The target was a nuclear transport factor 2 family protein.

Target sequence: MITKQQSTNTQSLKEKAVSFLQLVASGKVREAYNNYIGPDFCHHNPYFRGDAEALMIAMEENAVKNPNKVLEVKRVIGEHDIVTVYSHIKQTPEELGVAVVHIFRFLNDQIVELWDIGQAIPENSPNENGMF

Starting minibinder: VAAAFGLLFMSDEDMRDILRNAIRRVEESPDAGSPRGRRQLASYRQNLAYFERRIRAKERRAQ

Here is the predicted structure of the unmutated complex.
């Protein structure tokens, strides 16, 4: 009882953003939405309608198709009501994956706006420092 | 390369399939014939065509 209430009500915005991503990556998309998505949510992914439902359905379908996704959070930066998360995401453990930036805007501790921008990791790069 | 996705980064084939489902949902909705529904379908169909071209290009390289 105490543990559940403490973890849910006292999370920082950074912790909420990371928890949302972890739930979605593990296939718990509706749980992520129920826990964190606020009213009048919009997103800026250019391939889908900008409402919460359209994005949620796309994420659920992706989770069914890719049940073994890997998410590694690399940096979390917060300022006021904005949290930015830089991650390495793979749809399967075997692929090189994508470097992704998620930007979350919060209102009343709920996510009300989301941007995502990713770049596929190339097999060959002259940059010895990698993308992370 | 189209690295436009965060957690929605998907294979071209997954995007094709998911966009087909999204198109079907709009086509089956009461709003399908409305100006909004027509704009949504046009946008989804353009995106679908983009991923279908990418799949064909990959198939040609792999021949």
């Amino acid at each position: 009882m105490i543990t559940k209430q403490q973890s849910t009500n006292t999370q920082s915005l950074k912790e909420k953003a990371v928890s949302f991503l972890q739930l979605v990556a593990s296939g718990k998309v509706r749980e992520a939405y129920n826990n964190y998505i606020g009213p009048d949510f919009c997103h800026h992914n250019p391939y889908f309608r900008g409402d919460a439902e359209a994005l949620m359905i796309a994420m659920e379908e992706n989770a069914v198709k890719n049940p073994n996704k890997v998410l590694e959070v690399k940096r979390v930066i917060g300022e006021h009501d904005i949290v930015t998360v830089y991650s390495h995401i793979k749809q399967t453990p075997e692929e090189l994956g994508v470097a992704v930036v998620h930007i979350f805007r919060f209102l009343n501790d709920q996510i009300v706006e989301l941007w995502d921008i990713g770049q596929a990791i190339p097999e060959n790069s002259p940059n010895e420092n990698g993308m992370f | 390369v189209a690295a436009a996705f965060g957690l929605l980064f998907m294979s071209d084939e997954d995007m094709r399939d998911i966009l087909r489902n999204a198109i079907r949902r709009v086509e089956e909705s009461p709003d399908a014939g409305s100006p909004r529904g027509r704009r949504q379908l046009a946008s989804y169909r353009q995106n679908l065509a983009y991923f279908e071209r990418r799949i064909r290009a990959k198939e040609r390289r792999a021949q």

All structures and binding changes here were predicted by computation, not measured in the lab.

## Candidate 1: A3Y/N47Y

Relative to the starting design, A3Y/N47Y was predicted to be detrimental to binding. The binder's loop residue A3 had grazed target G118, while N47, in its second helix, had rested against target Y47. With tyrosine at both positions, the binder could not be placed reliably. The larger rings may have lacked room, but neither edit was tested alone. The starting design remained the incumbent.

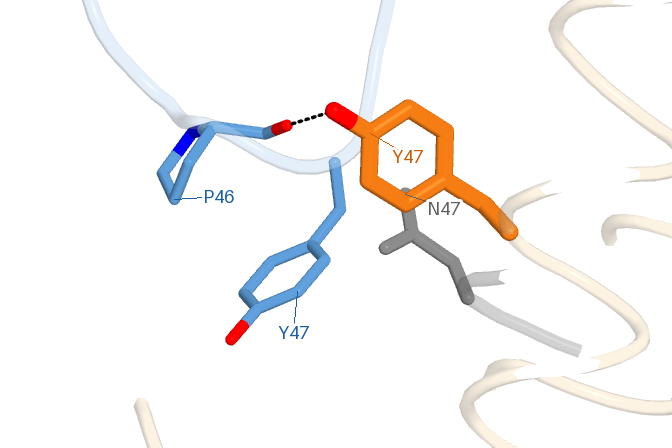
Binder edit N47Y, with the old side chain in gray, the new one in orange, and target P46 and Y47 in blue. The close-ups each come from a single predicted structure, whose polar contacts are dashed; the text follows the consensus of the predictions, so the two can differ.

## Candidate 2: G6L/D14E

Engineered into the incumbent, G6L/D14E loosened predicted binding. Binder G6, in the loop, had brushed target V100 and D116. D14, in the binder's first helix, had formed a salt bridge with target K65 and a hydrogen bond to N66. No dependable pose emerged. Leucine adds bulk and restricts the backbone more than glycine, while glutamate keeps the charge but extends its reach, so either could have disturbed the fit.

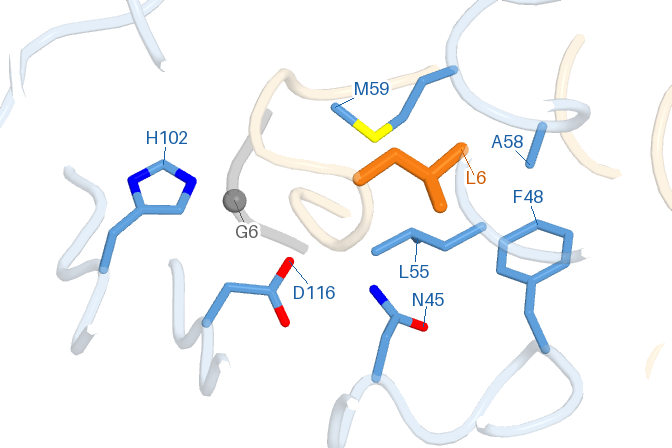
G6L, with the variant laid onto the earlier pose, among target residues including F48, M59, H102 and D116.

## Candidate 3: L7F/Y44R

Under L7F/Y44R, predicted affinity fell sharply. The binder's loop residue L7 had lain against target M59. Its Y44, in the second helix, had met target F48 and hydrogen-bonded to the backbone of R49. The variant's placement was uncertain. Arginine removed an aromatic partner for F48 and may have brought a positive charge too near R49, although the bulkier residue 7 could also have contributed.

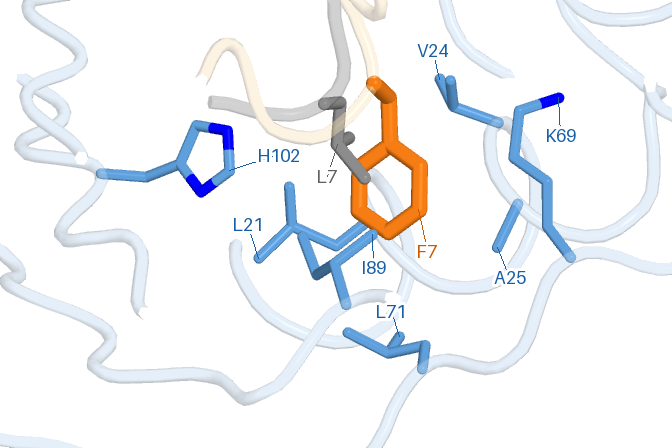
L7F with target residues including L21, V24, I89 and H102.

## Candidate 4: A3T/L7P

Between A3T/L7P and the incumbent, the predicted advantage in binding went to the variant. In the binder's loop, T3 made no lasting contact, where alanine had grazed target G118. P7 only brushed target D116, and both position 7 and binder L8 gave up their packing against target M59.

These contacts did not explain the gain. Proline limits backbone motion and may have helped shape the loop, but its effect was not separated from that of threonine. Both edits were carried forward.

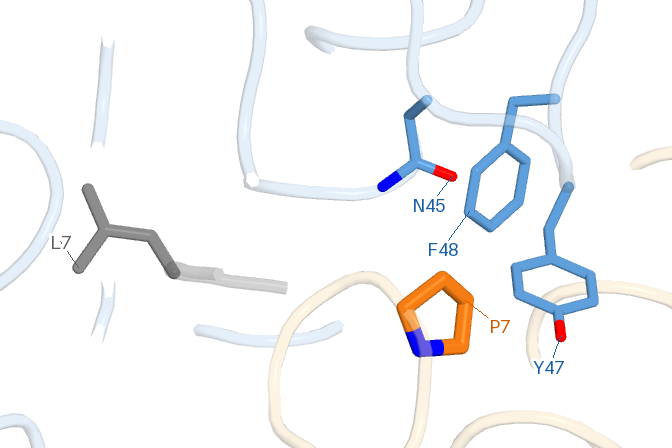
L7P, with the old binder laid onto the new pose, beside target N45, Y47 and F48.

## Candidate 5: A2Q/P7F/N21Y

Against the new incumbent, A2Q/P7F/N21Y was predicted to be much weaker. In the binder's loop, A2 had had no regular partner and P7 had lightly touched target D116. N21, in the binder's first helix, had leaned on target E61 and hydrogen-bonded to it. The variant had no trustworthy pose. Losing proline's constraint or replacing a compact hydrogen-bonding amide with a large ring could each have been costly.

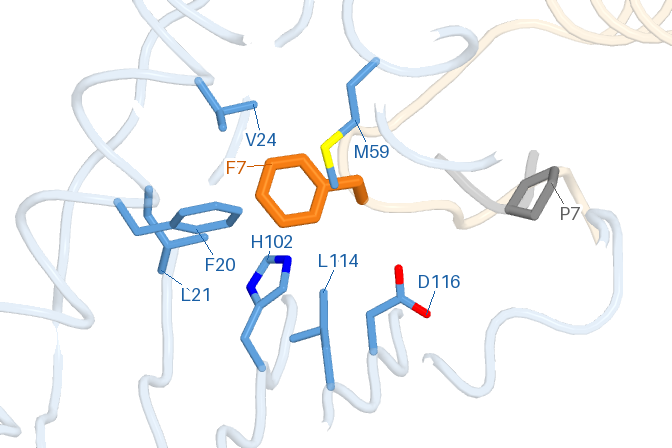
P7F, with the variant laid onto the earlier pose, among target residues including F20, M59, H102 and D116.

## Candidate 6: A2Y/I18H

The A2Y/I18H variant was modelled as binding more weakly than the incumbent. Binder A2 had made no persistent contact, but I18, in the first helix, had nestled among target F48, A58, E61 and N62. No reliable complex was obtained. A branched hydrocarbon plausibly suited the ring of F48 and the methyl group of A58 better than polar histidine did, though A2Y could not be ruled out.

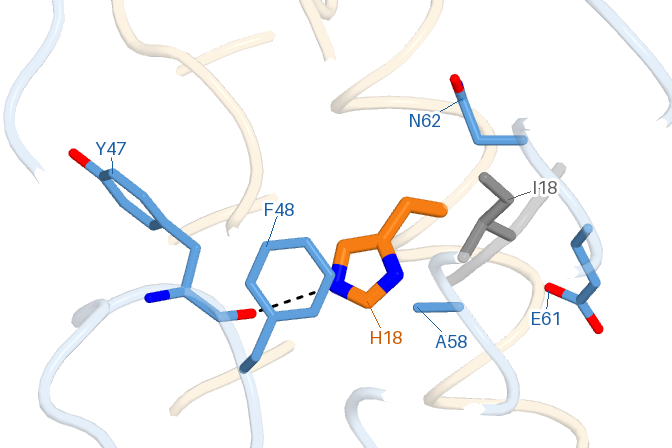
I18H with target Y47, F48, A58, E61 and N62.

## Candidate 7: F5V/Q40Y

F5V/Q40Y was predicted to be roughly neutral for binding relative to the incumbent. Binder loop position 5 traded glancing contacts with target Q119 and A120 for one with N45. In the binder's second helix, Y40 lay against target R49 as glutamine had, while binder L19 lost its contact with target F48. The edits appeared to exchange similar contacts without adding a new interaction, and neither was kept.

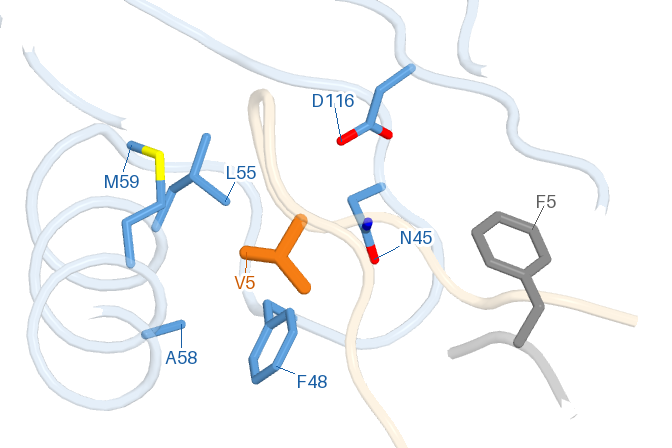
F5V, with the old binder laid onto the new pose, near target residues including N45, F48 and M59.

## Candidate 8: L8V/F9D/Y44F

Introducing L8V/F9D/Y44F into the incumbent greatly loosened predicted binding. Binder L8 had only skimmed target N62, Q91 and D116. Its loop neighbour F9 had covered target V98, V100, D116, I117 and G118 and made a backbone hydrogen bond to Q91.

The variant could not be positioned with confidence. Aspartate would be a poor match for two valines and the acidic D116. However, Y44F also removed the hydroxyl that presumably bonded to the backbone of target R49, so the loss could not be assigned to one edit.

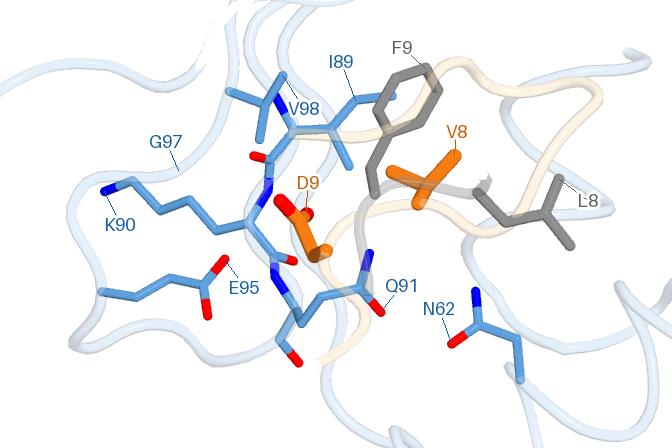
L8V/F9D, with the variant laid onto the earlier pose, near target residues including N62, Q91 and V98.

## Candidate 9: R25Y/V26W

With R25Y/V26W, computed affinity dropped steeply. In the binder's first helix, R25 had rested on target I57 and formed a salt bridge with E61, while binder V26 had just reached target R49. No convincing pose was found. Tyrosine could not replace arginine's charge pairing, and tryptophan may have been too large for the neighbouring position.

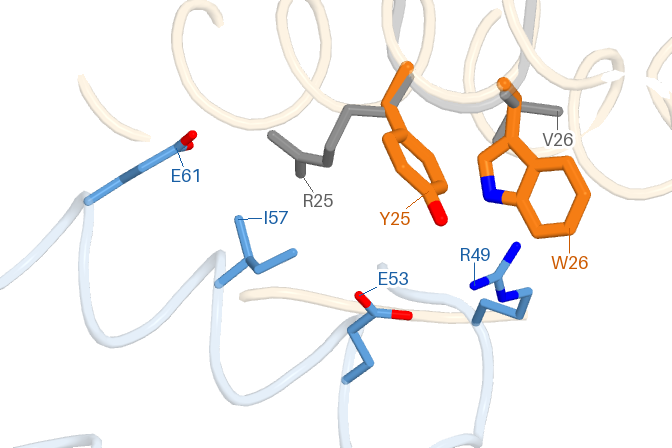
R25Y/V26W, with the variant laid onto the earlier pose, beside target R49, E53, I57 and E61.

## Candidate 10: F9Y/Y50E

When F9Y/Y50E was set against the incumbent, the binding prediction favored the variant. Binder Y9 kept the backbone hydrogen bond to target Q91 and the contact with V98, but no longer packed against V100, D116, I117 or G118. In the binder's second helix, E50 had no stable partner, where tyrosine had grazed target Y47. Binder I18 gained a contact with target K65.

Keeping a ring at position 9 probably preserved the fit against V98, but the contacts gave no clear reason for the improvement. This variant became the incumbent.

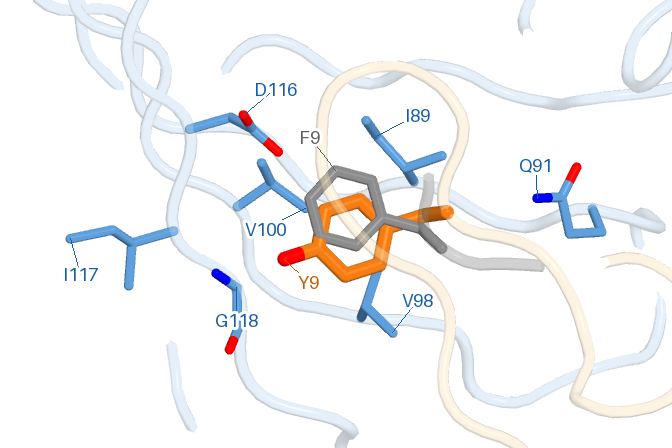
F9Y with target residues including Q91, V98, V100 and D116.

## Candidate 11: G6A/P7L

G6A/P7L came out weaker than the incumbent in predicted binding. In that incumbent's loop, G6 had made a backbone hydrogen bond to target D116, and P7 had sat against target M59 and H102. Binder A6 instead met target F48, while L7 reached target F20, V24, M59 and L114 and made backbone hydrogen bonds to H102 and D116. Binder F5 and L8 also gained contacts, although I18 lost target K65.

A more extensively engaged loop thus did not make a better design. The backbone shape allowed by glycine and proline may have mattered more than added hydrophobic contact.

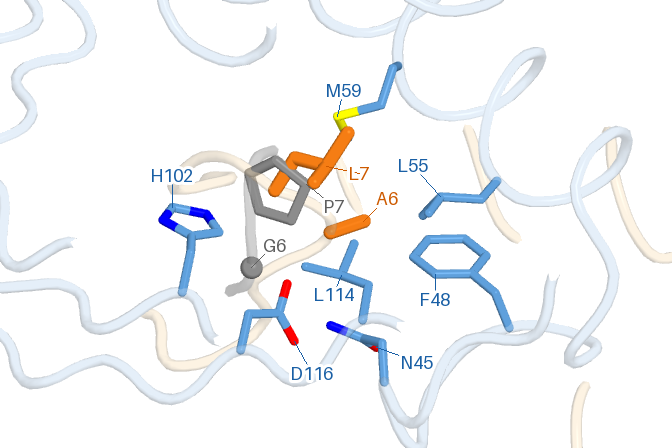
G6A/P7L with target residues including F48, M59, H102, L114 and D116.

## Candidate 12: G6L/D14E

Tried on the current incumbent, G6L/D14E gave a variant predicted to bind far more weakly. Binder G6 had been hydrogen-bonded through its backbone to target D116, and binder D14 had lain against target K65 while bonding to N66. Once again the pair left no reliable pose. It had now been unfavorable in two backgrounds, but the shares of the two edits remained unknown.

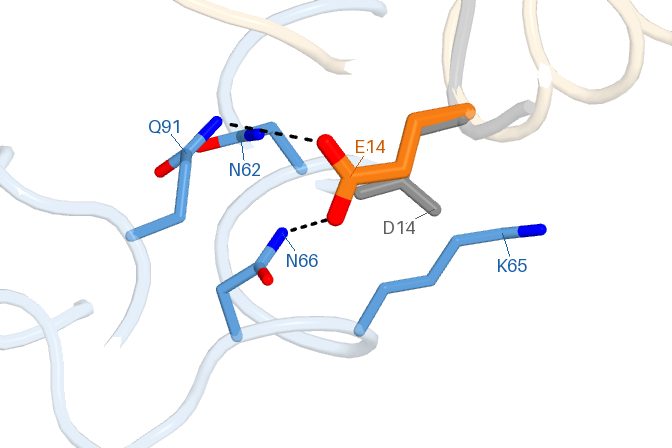
D14E with target N62, K65, N66 and Q91.

## Candidate 13: V1R/M15I/Y44E

Relative to the incumbent, V1R/M15I/Y44E was computed to be detrimental to binding. Binder position 1 lost a faint contact with target A120, while I15, in the first helix, met target Y47 and F48 as methionine had. Binder E44 formed a salt bridge with target R49 but gave up tyrosine's packing against F48 and R49 and its hydrogen bond to the R49 backbone. The binder's loop gained contacts, whereas I18 lost target N62 and K65.

The charge pair may have been a poor exchange for tyrosine's combined roles, though the other edits could have contributed.

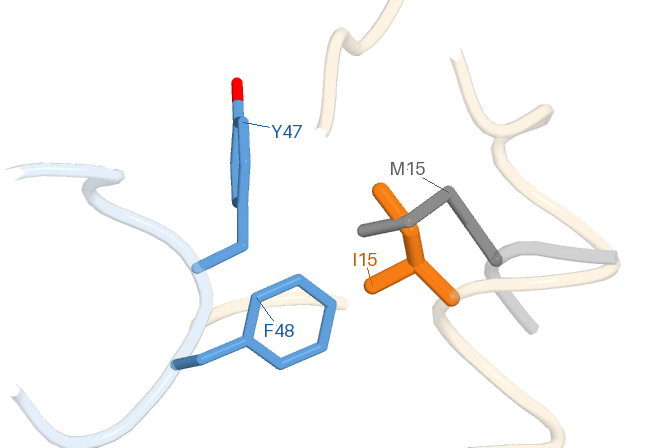
M15I with target Y47 and F48.

## Candidate 14: F5P/Q40D/S43A

Built into the incumbent, F5P/Q40D/S43A tightened predicted binding. Binder P5 settled against target Y47, where phenylalanine had only brushed N45, Y47 and D116. In the binder's second helix, D40 kept the contact with target R49 and added a salt bridge, while position 43 remained without a consistent partner. Binder M10 and R36 gained packing against target A58 and R49 respectively, and binder I18 lost target K65.

An acid facing arginine and a proline against an aromatic ring were both plausible sources of the gain. All three edits were carried forward.

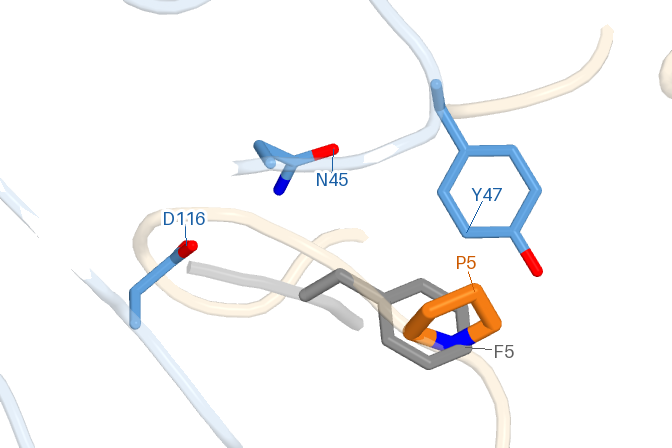
F5P with target N45, Y47 and D116.

## Candidate 15: S11T/D17K

Under S11T/D17K, expected affinity went down markedly. Binder loop position 11 grazed target Q91 both before and after. In the binder's first helix, D17 had packed and formed a salt bridge with target K65, whereas K17 held no lasting contact. The charge reversal was the likelier cause, since it replaced attraction with possible repulsion, although it was not tested alone.

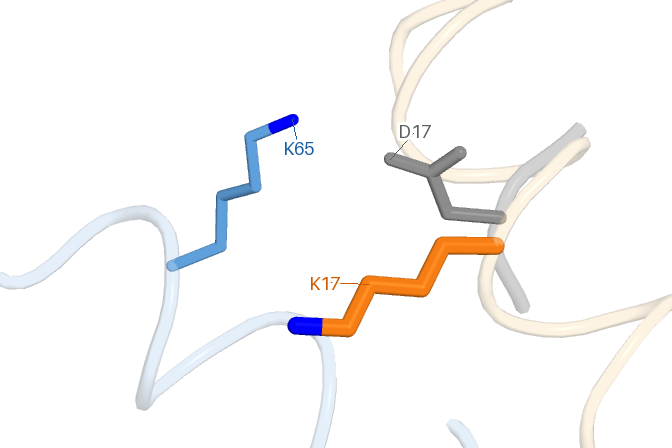
D17K with target K65.

## Candidate 16: L8H/S11N

In the comparison of L8H/S11N with the incumbent, the variant had the predicted binding advantage. Binder H8 kept leucine's contact with target M59 but lost V24, and N11 touched target Q91 as lightly as serine had. Elsewhere, the binder's loop residue D31 gained a salt bridge with target R49. That pairing may have helped, since contacts at the edited positions did not account for the result. Both edits were kept.

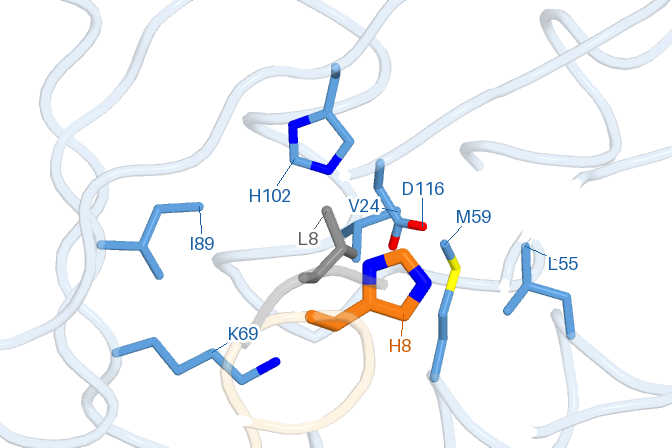
L8H with target residues including V24, M59, I89 and H102.

## What the predictions favor

Candidate 16 was the best design overall and was predicted to bind far better than the start. It carried A3T/F5P/L7P/L8H/F9Y/S11N/Q40D/S43A/Y50E.

Final sequence: VATAPGPHYMNDEDMRDILRNAIRRVEESPDAGSPRGRRDLAAYRQNLAEFERRIRAKERRAQ

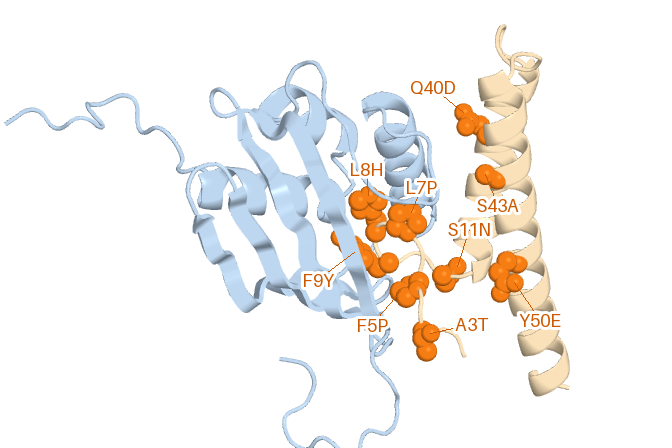
The whole final complex, with the target in pale blue, the binder in pale orange and side chains that differ from the start as orange spheres.

The predictions favored hydrophobic and aromatic cover for the target's Y47 and F48 loop, supplied by binder M15, I18, Y44 and F51, with N47 alongside. Tyrosine suited position 44, where it offered both packing and a hydrogen bond to the backbone of target R49. The R49 side chain paired with acids at binder positions 31 and 40.

Along the target helix, the favored design offered complementary polar groups: aspartates at 14 and 17 for target N66 and K65, and N21 and R25 for target E61. Binder M10 and I18 supplied nonpolar contact with target A58. In the binder's N-terminal loop, the predictions favored glycine at 6, proline at 7 and an aromatic ring at 9 against target V98 and V100, with binder P5 and H8 meeting target Y47 and M59.

The changes to avoid, on these predictions, were added bulk at binder positions 6 and 7, an acid at 9, a positive charge at 17, histidine at 18, loss of the partners for target E61, and replacement of Y44. Because every candidate combined edits, each of these single-position preferences remained an inference.